Side-chain changes in a minibinder against a diphthamide synthase domain protein

The surface covered by the binder spanned helices, strands and loops of a bacterial diphthamide synthase domain-containing protein. It mixed aromatic and aliphatic patches with many acidic side chains and a few basic ones. The binder was a helical miniprotein of 88 residues.

Target sequence: MNQPRPTLLSWSSGKDSAWALHQLRQDPSIALKGIFTTVNAEAERVAIHGVRQSLLRDQAEALGLPLYTINLPYPCSNDDYQAAMSAFHQWASEQGIECIAFGDLFLEDVRDYRIQTLEGTGLTPLFPLWGSDTTVLSHTMIEAGLKARISCIQNDKLPRHWLGQSFDFTLLDNLPAAIDPCGENGEFHTFCYDGPMFRRPIPVRCGEEVVQEFASFIDLLPIDDR

Starting binder sequence: GKNLSGFELAFNNSDDKLKAIAAQLREIAEKYKDDAKAIKEEFKKVFAAFGLGFKALFKVLDKVPDDADALLEFGLRRAYILLMKVGP

The two are predicted to dock like this:
Amino acid sequence: MNQPRPTLLSWSSGKDSAWALHQLRQDPSIALKGIFTTVNAEAERVAIHGVRQSLLRDQAEALGLPLYTINLPYPCSNDDYQAAMSAFHQWASEQGIECIAFGDLFLEDVRDYRIQTLEGTGLTPLFPLWGSDTTVLSHTMIEAGLKARISCIQNDKLPRHWLGQSFDFTLLDNLPAAIDPCGENGEFHTFCYDGPMFRRPIPVRCGEEVVQEFASFIDLLPIDDR
Amino acid sequence: GKNLSGFELAFNNSDDKLKAIAAQLREIAEKYKDDAKAIKEEFKKVFAAFGLGFKALFKVLDKVPDDADALLEFGLRRAYILLMKVGP
């Protein structure tokens, strides 16, 4: 009898990663062993979206899973990045990990990039949410009790006042028609603070906004409620 | 000295990379505006120089219509998406 496959999930802190985790936990062929995230070690934040590393740890604790951080230098060269990822893949394989899961929804070149990156590593990429109807998926997430805040917007797709808003039915009803309801084209990103996959919510408050040429971000801070 | 927060500093590496890619893509699209094959070839070189030159991207780029504005829009959008999804 085959045992469930040991799997790590690439963790973005957002709704898609959280929902992917929810699906993986319900799959009897999968033994979810942890989550992993690339971090800017100097800033103590997620390398891509700037989420505080302390909030990542809070999410992992509420999920009941180990968090593995891949520490990137600042600045991070392409060689630095490739070396860090190669070392992580080798370590994962040595721990008996068979699969790496990703929350990607429909961008084929991103999926194919991830497939090609894992060739020769012994690790099998998984895409548990691939091909979902994103209108249906966004509604399903919210109906199941997933709660998230908008942490990033693409400047030419959404107005700045969307930063910090709740990912809920009101937001979906007000989305412009051209915007993917899950934000898969980079239109927005989220921080997920509650849902059926969490043992407890991760309360956050909004902080500083940063406006850059192509995107704008809002800092999310923990609320000290222990 | 500027009062840059740790939050603001977290994005400087990615923002600088995206600005550099965008500037080069715009320059190429203007320089070769009547030569879509040249635009595609030069875009591949730009993406490769920034660690984003992978086979799957090049296949999708080759399928973009032979129009300088379409190629530029695709290139800028892909630079943004890739940096936000697969990292630096």
């Amino acid at each position: 009898m085959n045992q469930p496959r040991p799997t790590l999930l690439s963790w973005s802190s957002g709704k898609d990663s959280a929902w992917a985790l929810h699906q993986l936990r319900q799959d009897p062929s999968i033994a979810l062993k942890g989550i992993f995230t690339t971090v800017n070690a100097e800033a103590e934040r997620v390398a891509i979206h700037g989420v505080r590393q302390s909030l990542l740890r809070d999410q992992a604790e509420a999920l009941g899973l180990p968090l593995y951080t891949i520490n990137l230098p600042y600045p991070c060269s392409n060689d630095d990045y490739q070396a860090a990822m190669s070392a992580f893949h080798q370590w994962a394989s040595e721990q008996g990990i068979e699969c790496i899961a990703f929350g990607d929804l429909f961008l084929e070149d991103v999926r194919d990039y991830r497939i090609q990156t894992l060739e020769g590593t012994g690790l099998t990429p998984l895409f548990p949410l691939w091909g979902s109807d994103t209108t249906v998926l966004s509604h399903t997430m919210i109906e199941a009790g997933l709660k998230a805040r908008i942490s990033c917007i693409q400047n030419d797709k959404l107005p700045r006042h969307w930063l910090g808003q709740s990912f809920d039915f009101t937001l979906l009803d007000n989305l412009p028609a051209a915007i993917d309801p899950c934000g898969e084209n980079g239109e927005f990103h989220t921080f997920c603070y509650d849902g059926p996959m969490f043992r407890r919510p991760i309360p956050v408050r909004c902080g500083e906004e940063v406006v850059q040429e192509f995107a704008s971000f809002i800092d999310l801070l923990p609320i000290d409620d222990r | 000295g500027k009062n840059l927060s740790g939050f603001e500093l977290a994005f400087n590496n990615s923002d600088d990379k995206l600005k550099a890619i965008a500037a080069q893509l715009r320059e190429i699209a203007e320089k070769y505006k009547d030569d879509a094959k040249a635009i595609k070839e030069e875009f591949k070189k730009v993406f490769a120089a920034f660690g984003l030159g992978f086979k799957a991207l090049f296949k999708v780029l080759d399928k973009v219509p032979d129009d300088a504005d379409a190629l530029l829009e695709f290139g800028l959008r892909r630079a943004y998406i890739l940096l936000m999804k697969v990292g630096p």

Every structure and every statement about binding here came from computation, not measurement. Each variant was made from the best design so far, called the baseline, and compared with it. A change was carried forward only if it improved the prediction.

1. All told, the E8->R variant was predicted to bind no differently from the starting design. In the binder's first helix, E8 lay against target V210 and close to the like charge of target E208. Arginine removed that pairing and kept the valine contact, which suggested that the repulsion had cost little.

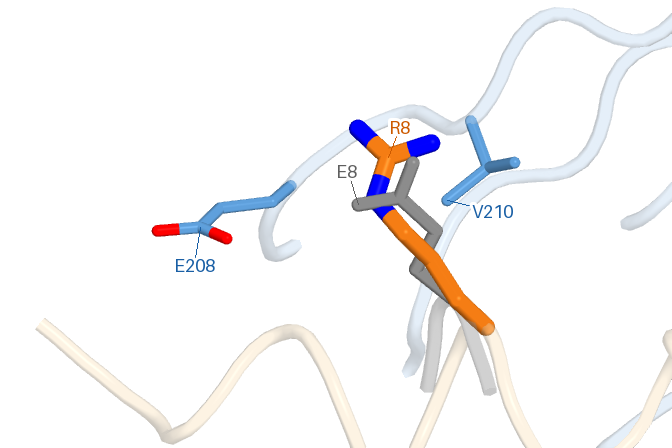
E8->R beside target E208 and V210, with the old side chain in gray, the new one in orange and target residues in blue. Here and below, any dashes link polar atoms that lie close in one sampled model; only those that persist from model to model count as bonds in the text.

2. The affinity prediction for G6->S showed no departure from the baseline. The glycine, in helix 1, had only grazed target A43 and R45, whereas serine formed a hydrogen bond to R45. Such a bond competes with water, which may explain why it brought no net gain.

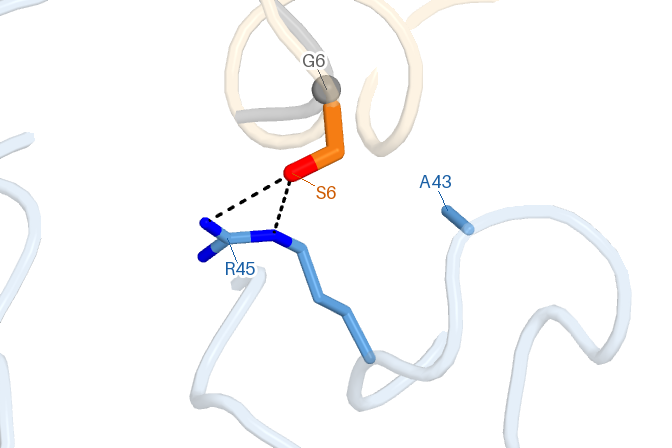
G6->S with target A43 and R45.

3. Relative to the baseline, R78->K did not alter the predicted association with the target. Arginine in helix 4 formed a salt bridge with target D109, and lysine preserved it while resting against the same residue. Either positive side chain appeared adequate, although contacts elsewhere with target E213 and V110 were lost.

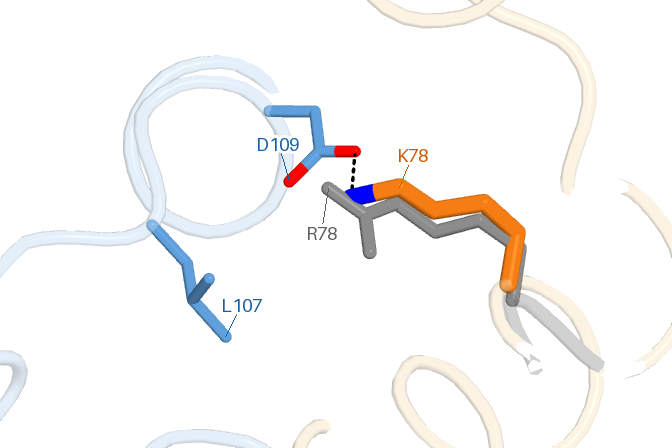
R78->K with target L107 and D109.

4. Overall, the A10->G variant bound about as well as the baseline in the model. Alanine in helix 1 leaned on target R45, while glycine merely brushed target N40, A43, V46 and A47. The methyl group therefore seemed to contribute little.

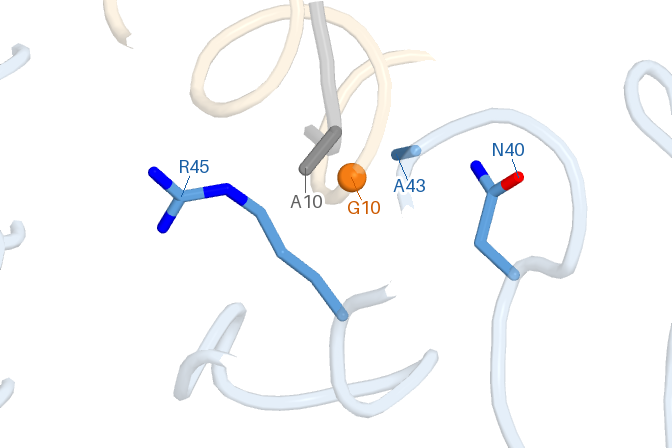
A10->G with target N40, A43 and R45.

5. For V86->A, computed affinity stayed level with the baseline. Valine in helix 4 touched target Y113 and made a backbone hydrogen bond to target Y81. Alanine gave up both, but its backbone bonded to target R114, possibly offsetting the loss.

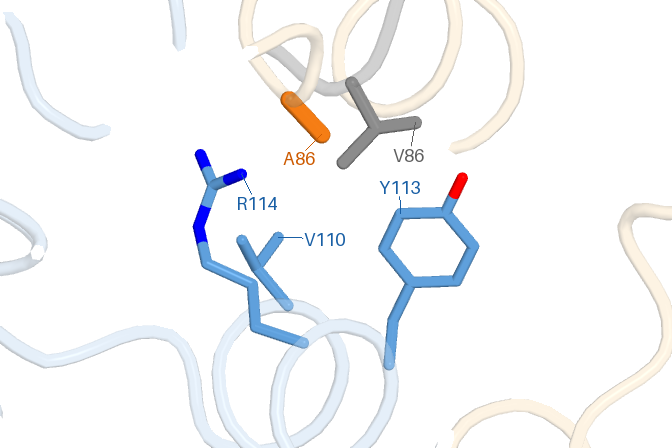
V86->A with target V110, Y113 and R114.

6. Compared with the baseline, N12->Y left the modelled association unchanged. Both side chains lay against target Y74 from helix 1, so the aromatic ring found no additional partner. Elsewhere, gains such as a salt bridge from binder R26 to target E213 came with losses such as the contact of binder Y80 with target F214.

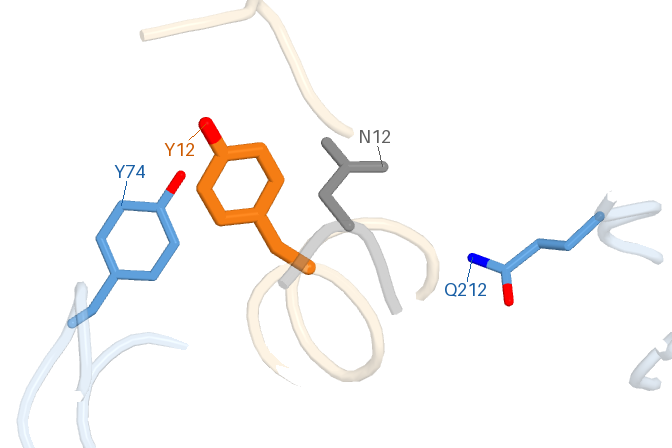
N12->Y with target Y74 and Q212.

7. On balance, the F50->M variant was expected to bind no differently. Phenylalanine and methionine alike scarcely reached target N78 from helix 2, so the position appeared peripheral. A new salt bridge between binder R77 and target D156 brought no evident benefit.

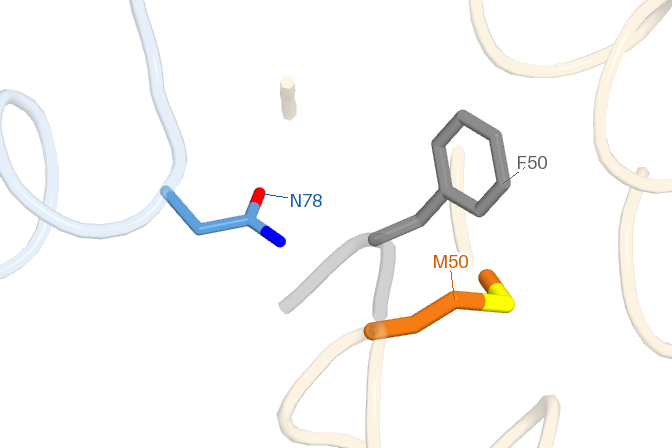
F50->M with target N78.

8. Predicted affinity after V86->M matched the baseline. Methionine retained the valine's backbone hydrogen bond to target Y81 and its contact with target Y113. Together with the alanine variant, this suggested that the position accepted nonpolar side chains of quite different lengths.

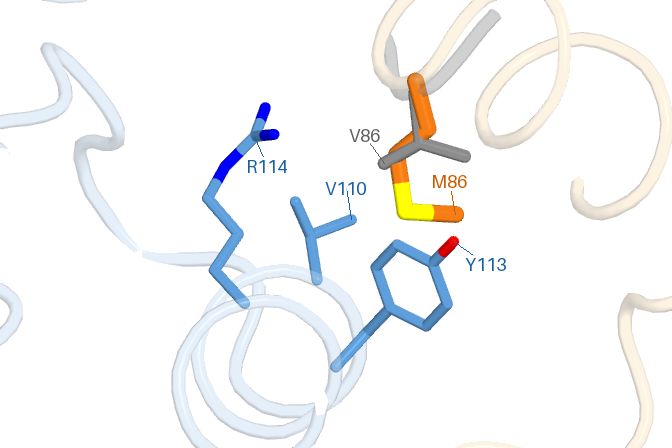
V86->M with target V110, Y113 and R114.

9. Relative to the baseline, R77->Q strengthened the predicted association with the target. Arginine in helix 4 had placed a positive charge near target K157. Neutral glutamine instead formed hydrogen bonds to target Q154 and the backbone of target N185, while binder R26 gained a salt bridge to target E213. The benefit probably came from exchanging repulsion for well-placed polar contacts, though the two effects were not separated. This variant became the baseline.

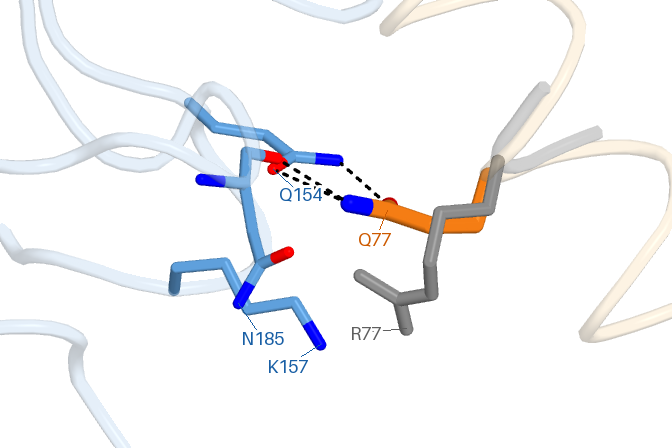
R77->Q with target Q154, K157 and N185.

10. All told, the F7->W variant was computed to bind no differently from the new baseline. Phenylalanine in helix 1 covered target R45, E208, V210, F217, I218 and D219. Tryptophan kept all but E208, which also lost its hydrogen bond to binder S5. The larger ring apparently offered this patch nothing extra.

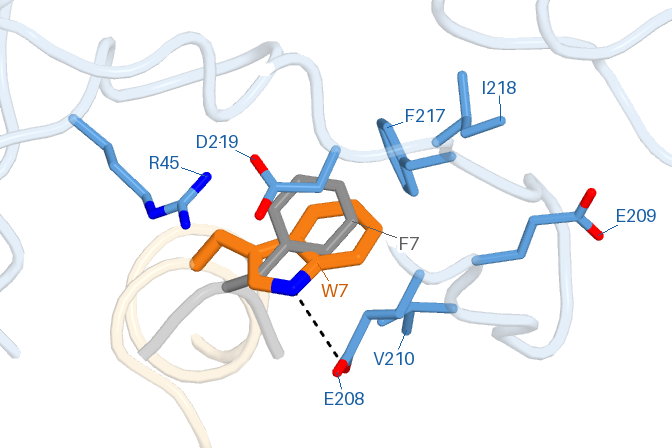
F7->W with target R45, E208, V210, F217, I218 and D219.

11. The affinity prediction for E8->G did not depart from the baseline. Glycine removed both the charge near target E208 and the contact with target V210, leaving no lasting interaction, while binder F7 picked up target G50. As with arginine earlier, the result implied that the side chain at binder position 8 mattered little.

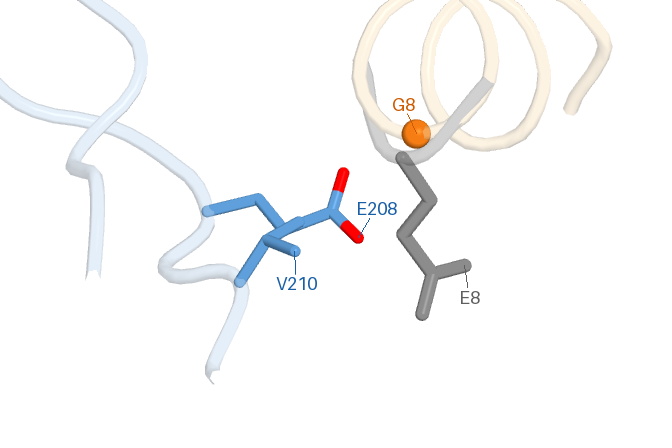
E8->G with target E208 and V210.

12. Against the baseline, L9->F made no difference to the modelled association. Leucine in helix 1 had only skimmed target N40. Phenylalanine reached target E42, A43 and Y74, and binder F7 again met target G50. The broader contact did not explain the flat result, a reminder that touching more surface need not help.

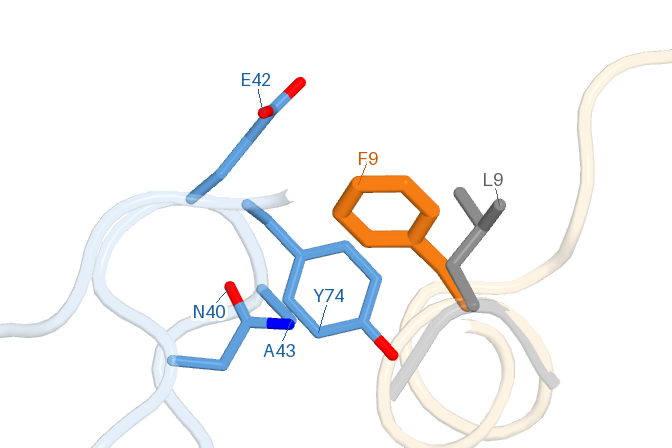
L9->F with target N40, E42, A43 and Y74.

13. Overall, the F7->I variant was predicted to bind the target more strongly. Isoleucine held on to target V210, F217 and D219 but released R45, E208 and I218. Nearby, binder L9 gained a backbone hydrogen bond to target N40 and a contact with target A43, and binder F11 exchanged target H49 for I48. Target E208 lost its bond to binder S5 and its closeness to binder E8, though removing that repulsion had not helped before. Since tryptophan had brought no gain, a compact branched side chain may have let helix 1 settle better than either ring did. The change joined R77->Q in the baseline.

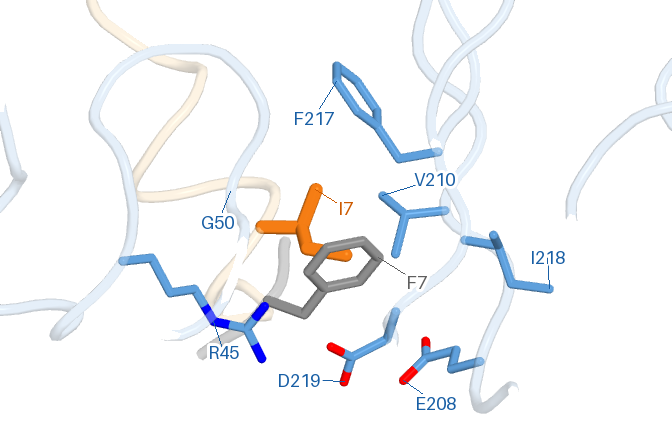
F7->I with target R45, G50, E208, V210, F217, I218 and D219.

14. For A10->Q, computed affinity declined from the baseline. Where alanine had touched target R45, glutamine lay against target N40 and A47, hydrogen bonding to the former and to the backbone of the latter. Its neighbours shifted: binder L9 lost target N40 and A43, binder I7 traded target F217 for R45, and binder F11 gained target H49 and G50. With glycine tolerated on an earlier baseline, the likely problem was bulk that displaced the helix. Alanine was retained.

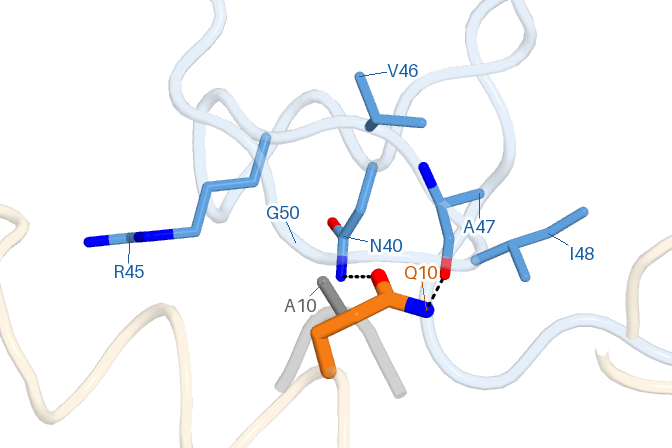
A10->Q with target N40, R45, V46, A47, I48 and G50.

15. Relative to the baseline, F11->N did not alter the expected association. Phenylalanine in helix 1 contacted target I48, Q212 and F217. Asparagine kept I48 and F217 and added a hydrogen bond to the backbone of target H49, perhaps compensating for the missing ring. Helix 4 both gained and lost contacts.

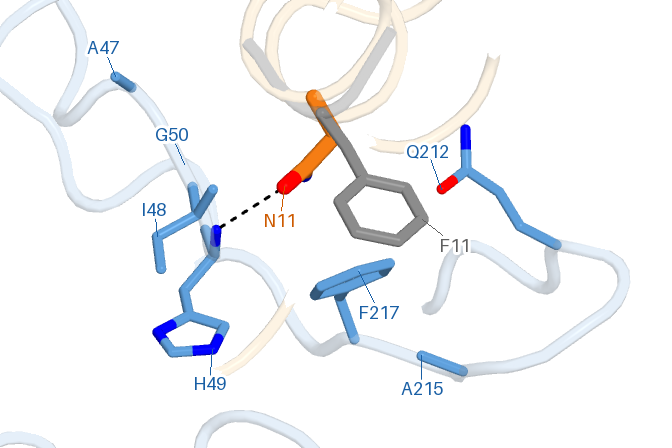
F11->N with target I48, H49, Q212 and F217.

16. On balance, the N13->F variant was predicted to bind more weakly. In the current baseline, this helix 1 asparagine nestled against target Y74, P75 and C76 and hydrogen bonded to the backbone of target P73 and C76. Phenylalanine touched target N40, A47, L72, Y74 and C76, but its ring could not supply those bonds. Their loss plausibly caused the decline, along with shifts that separated binder I7 from target F217 and binder F11 from target I48. Asparagine stayed.

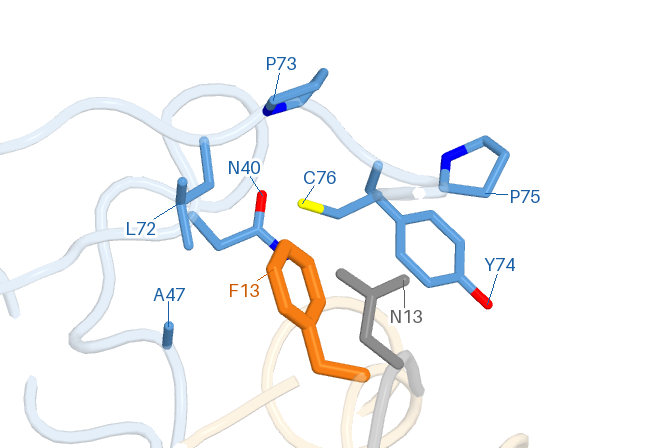
N13->F with target N40, A47, L72, P73, Y74, P75 and C76.

17. Modelled affinity after F11->M remained at the baseline level. Methionine preserved the contacts with target I48 and F217 and took up target H49 in place of Q212, which binder N12 and D15 now engaged. As in the asparagine variant, binder M84 lost target I48 and binder K85 lost its backbone bond to target R114. Binder position 11 did not appear to require a ring.

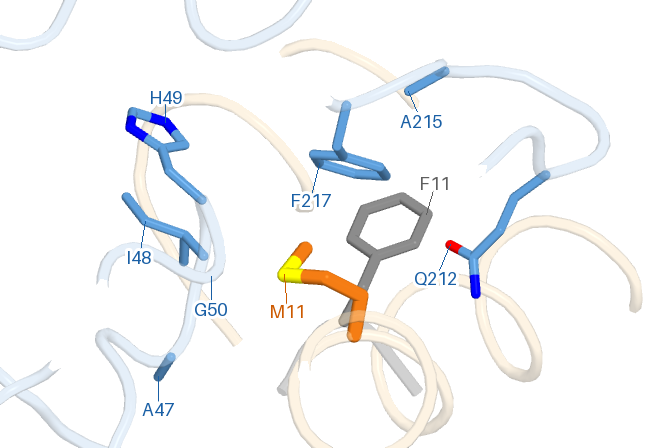
F11->M with target I48, H49, Q212 and F217.

18. Compared with the baseline, F54->N strengthened the computed association. In the loop between helices 2 and 3, phenylalanine had rested on target D109 and Y113. Asparagine contacted target D109 and D112 and hydrogen bonded to the D109 backbone. Around it, the backbones of binder A49, G53 and A56 gained bonds to target N78, Q116 and D112, respectively, while binder L9 lost its contact with target A43. A smaller polar side chain probably let the loop fit more closely against this acidic helix. The change was kept.

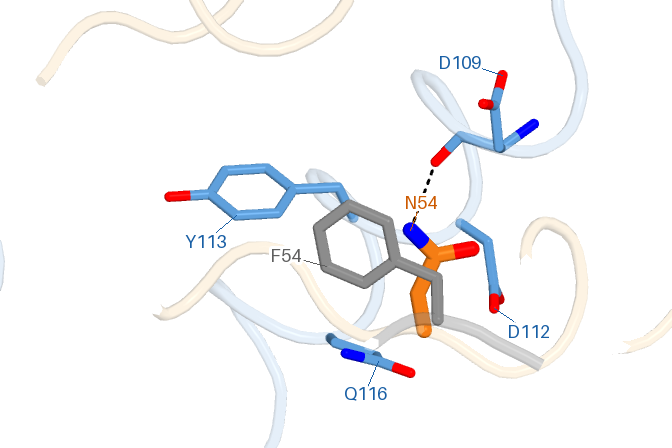
F54->N with target D109, D112, Y113 and Q116.

The best design overall carried F7->I + F54->N + R77->Q. It was predicted to bind far better than the start, and its interface was modelled with confidence.

Final binder sequence: GKNLSGIELAFNNSDDKLKAIAAQLREIAEKYKDDAKAIKEEFKKVFAAFGLGNKALFKVLDKVPDDADALLEFGLQRAYILLMKVGP

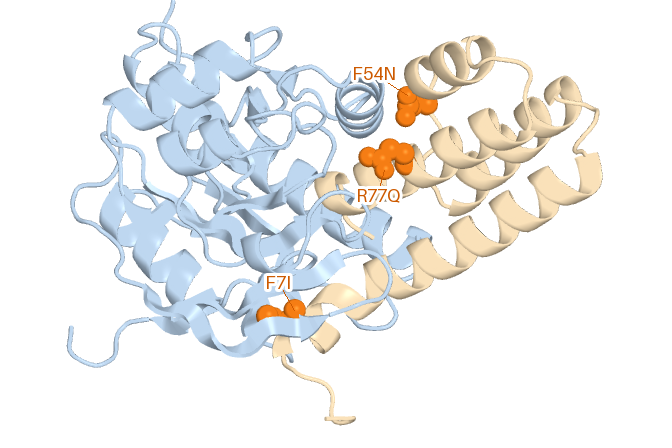
The whole final complex, with the target in pale blue, the binder in pale orange and the side chains that differ from the start as orange spheres.

For this target, the predictions favored a compact hydrophobic side chain at binder position 7, against target V210 and F217. They favored neutral amides where the target offered backbone partners: binder N13 at the target loop from P73 to C76, binder N54 at target D109, and binder Q77 at target N185 and nearby Q154. Binder position 10 was best kept small.

Helix 4 supplied much of the remaining modelled interface. A positive residue at binder position 78 paired with target D109, and binder K85 paired with target E184. Binder Y80 lay on target F214 and A215, and binder M84 on target I48 and F217. Positions 80, 84 and 85 were never varied, so their value was inferred from contacts alone. Binder positions 6, 8, 9, 11, 12, 50 and 86 tolerated the changes tried without improving.

The predictions disfavored a positive charge at binder position 77 beside target K157, a long side chain at position 10, and aromatic rings at positions 7, 13 and 54. Across the series, they tended to favor side chains that fitted the local shape and hydrogen bonding over those that simply added bulk.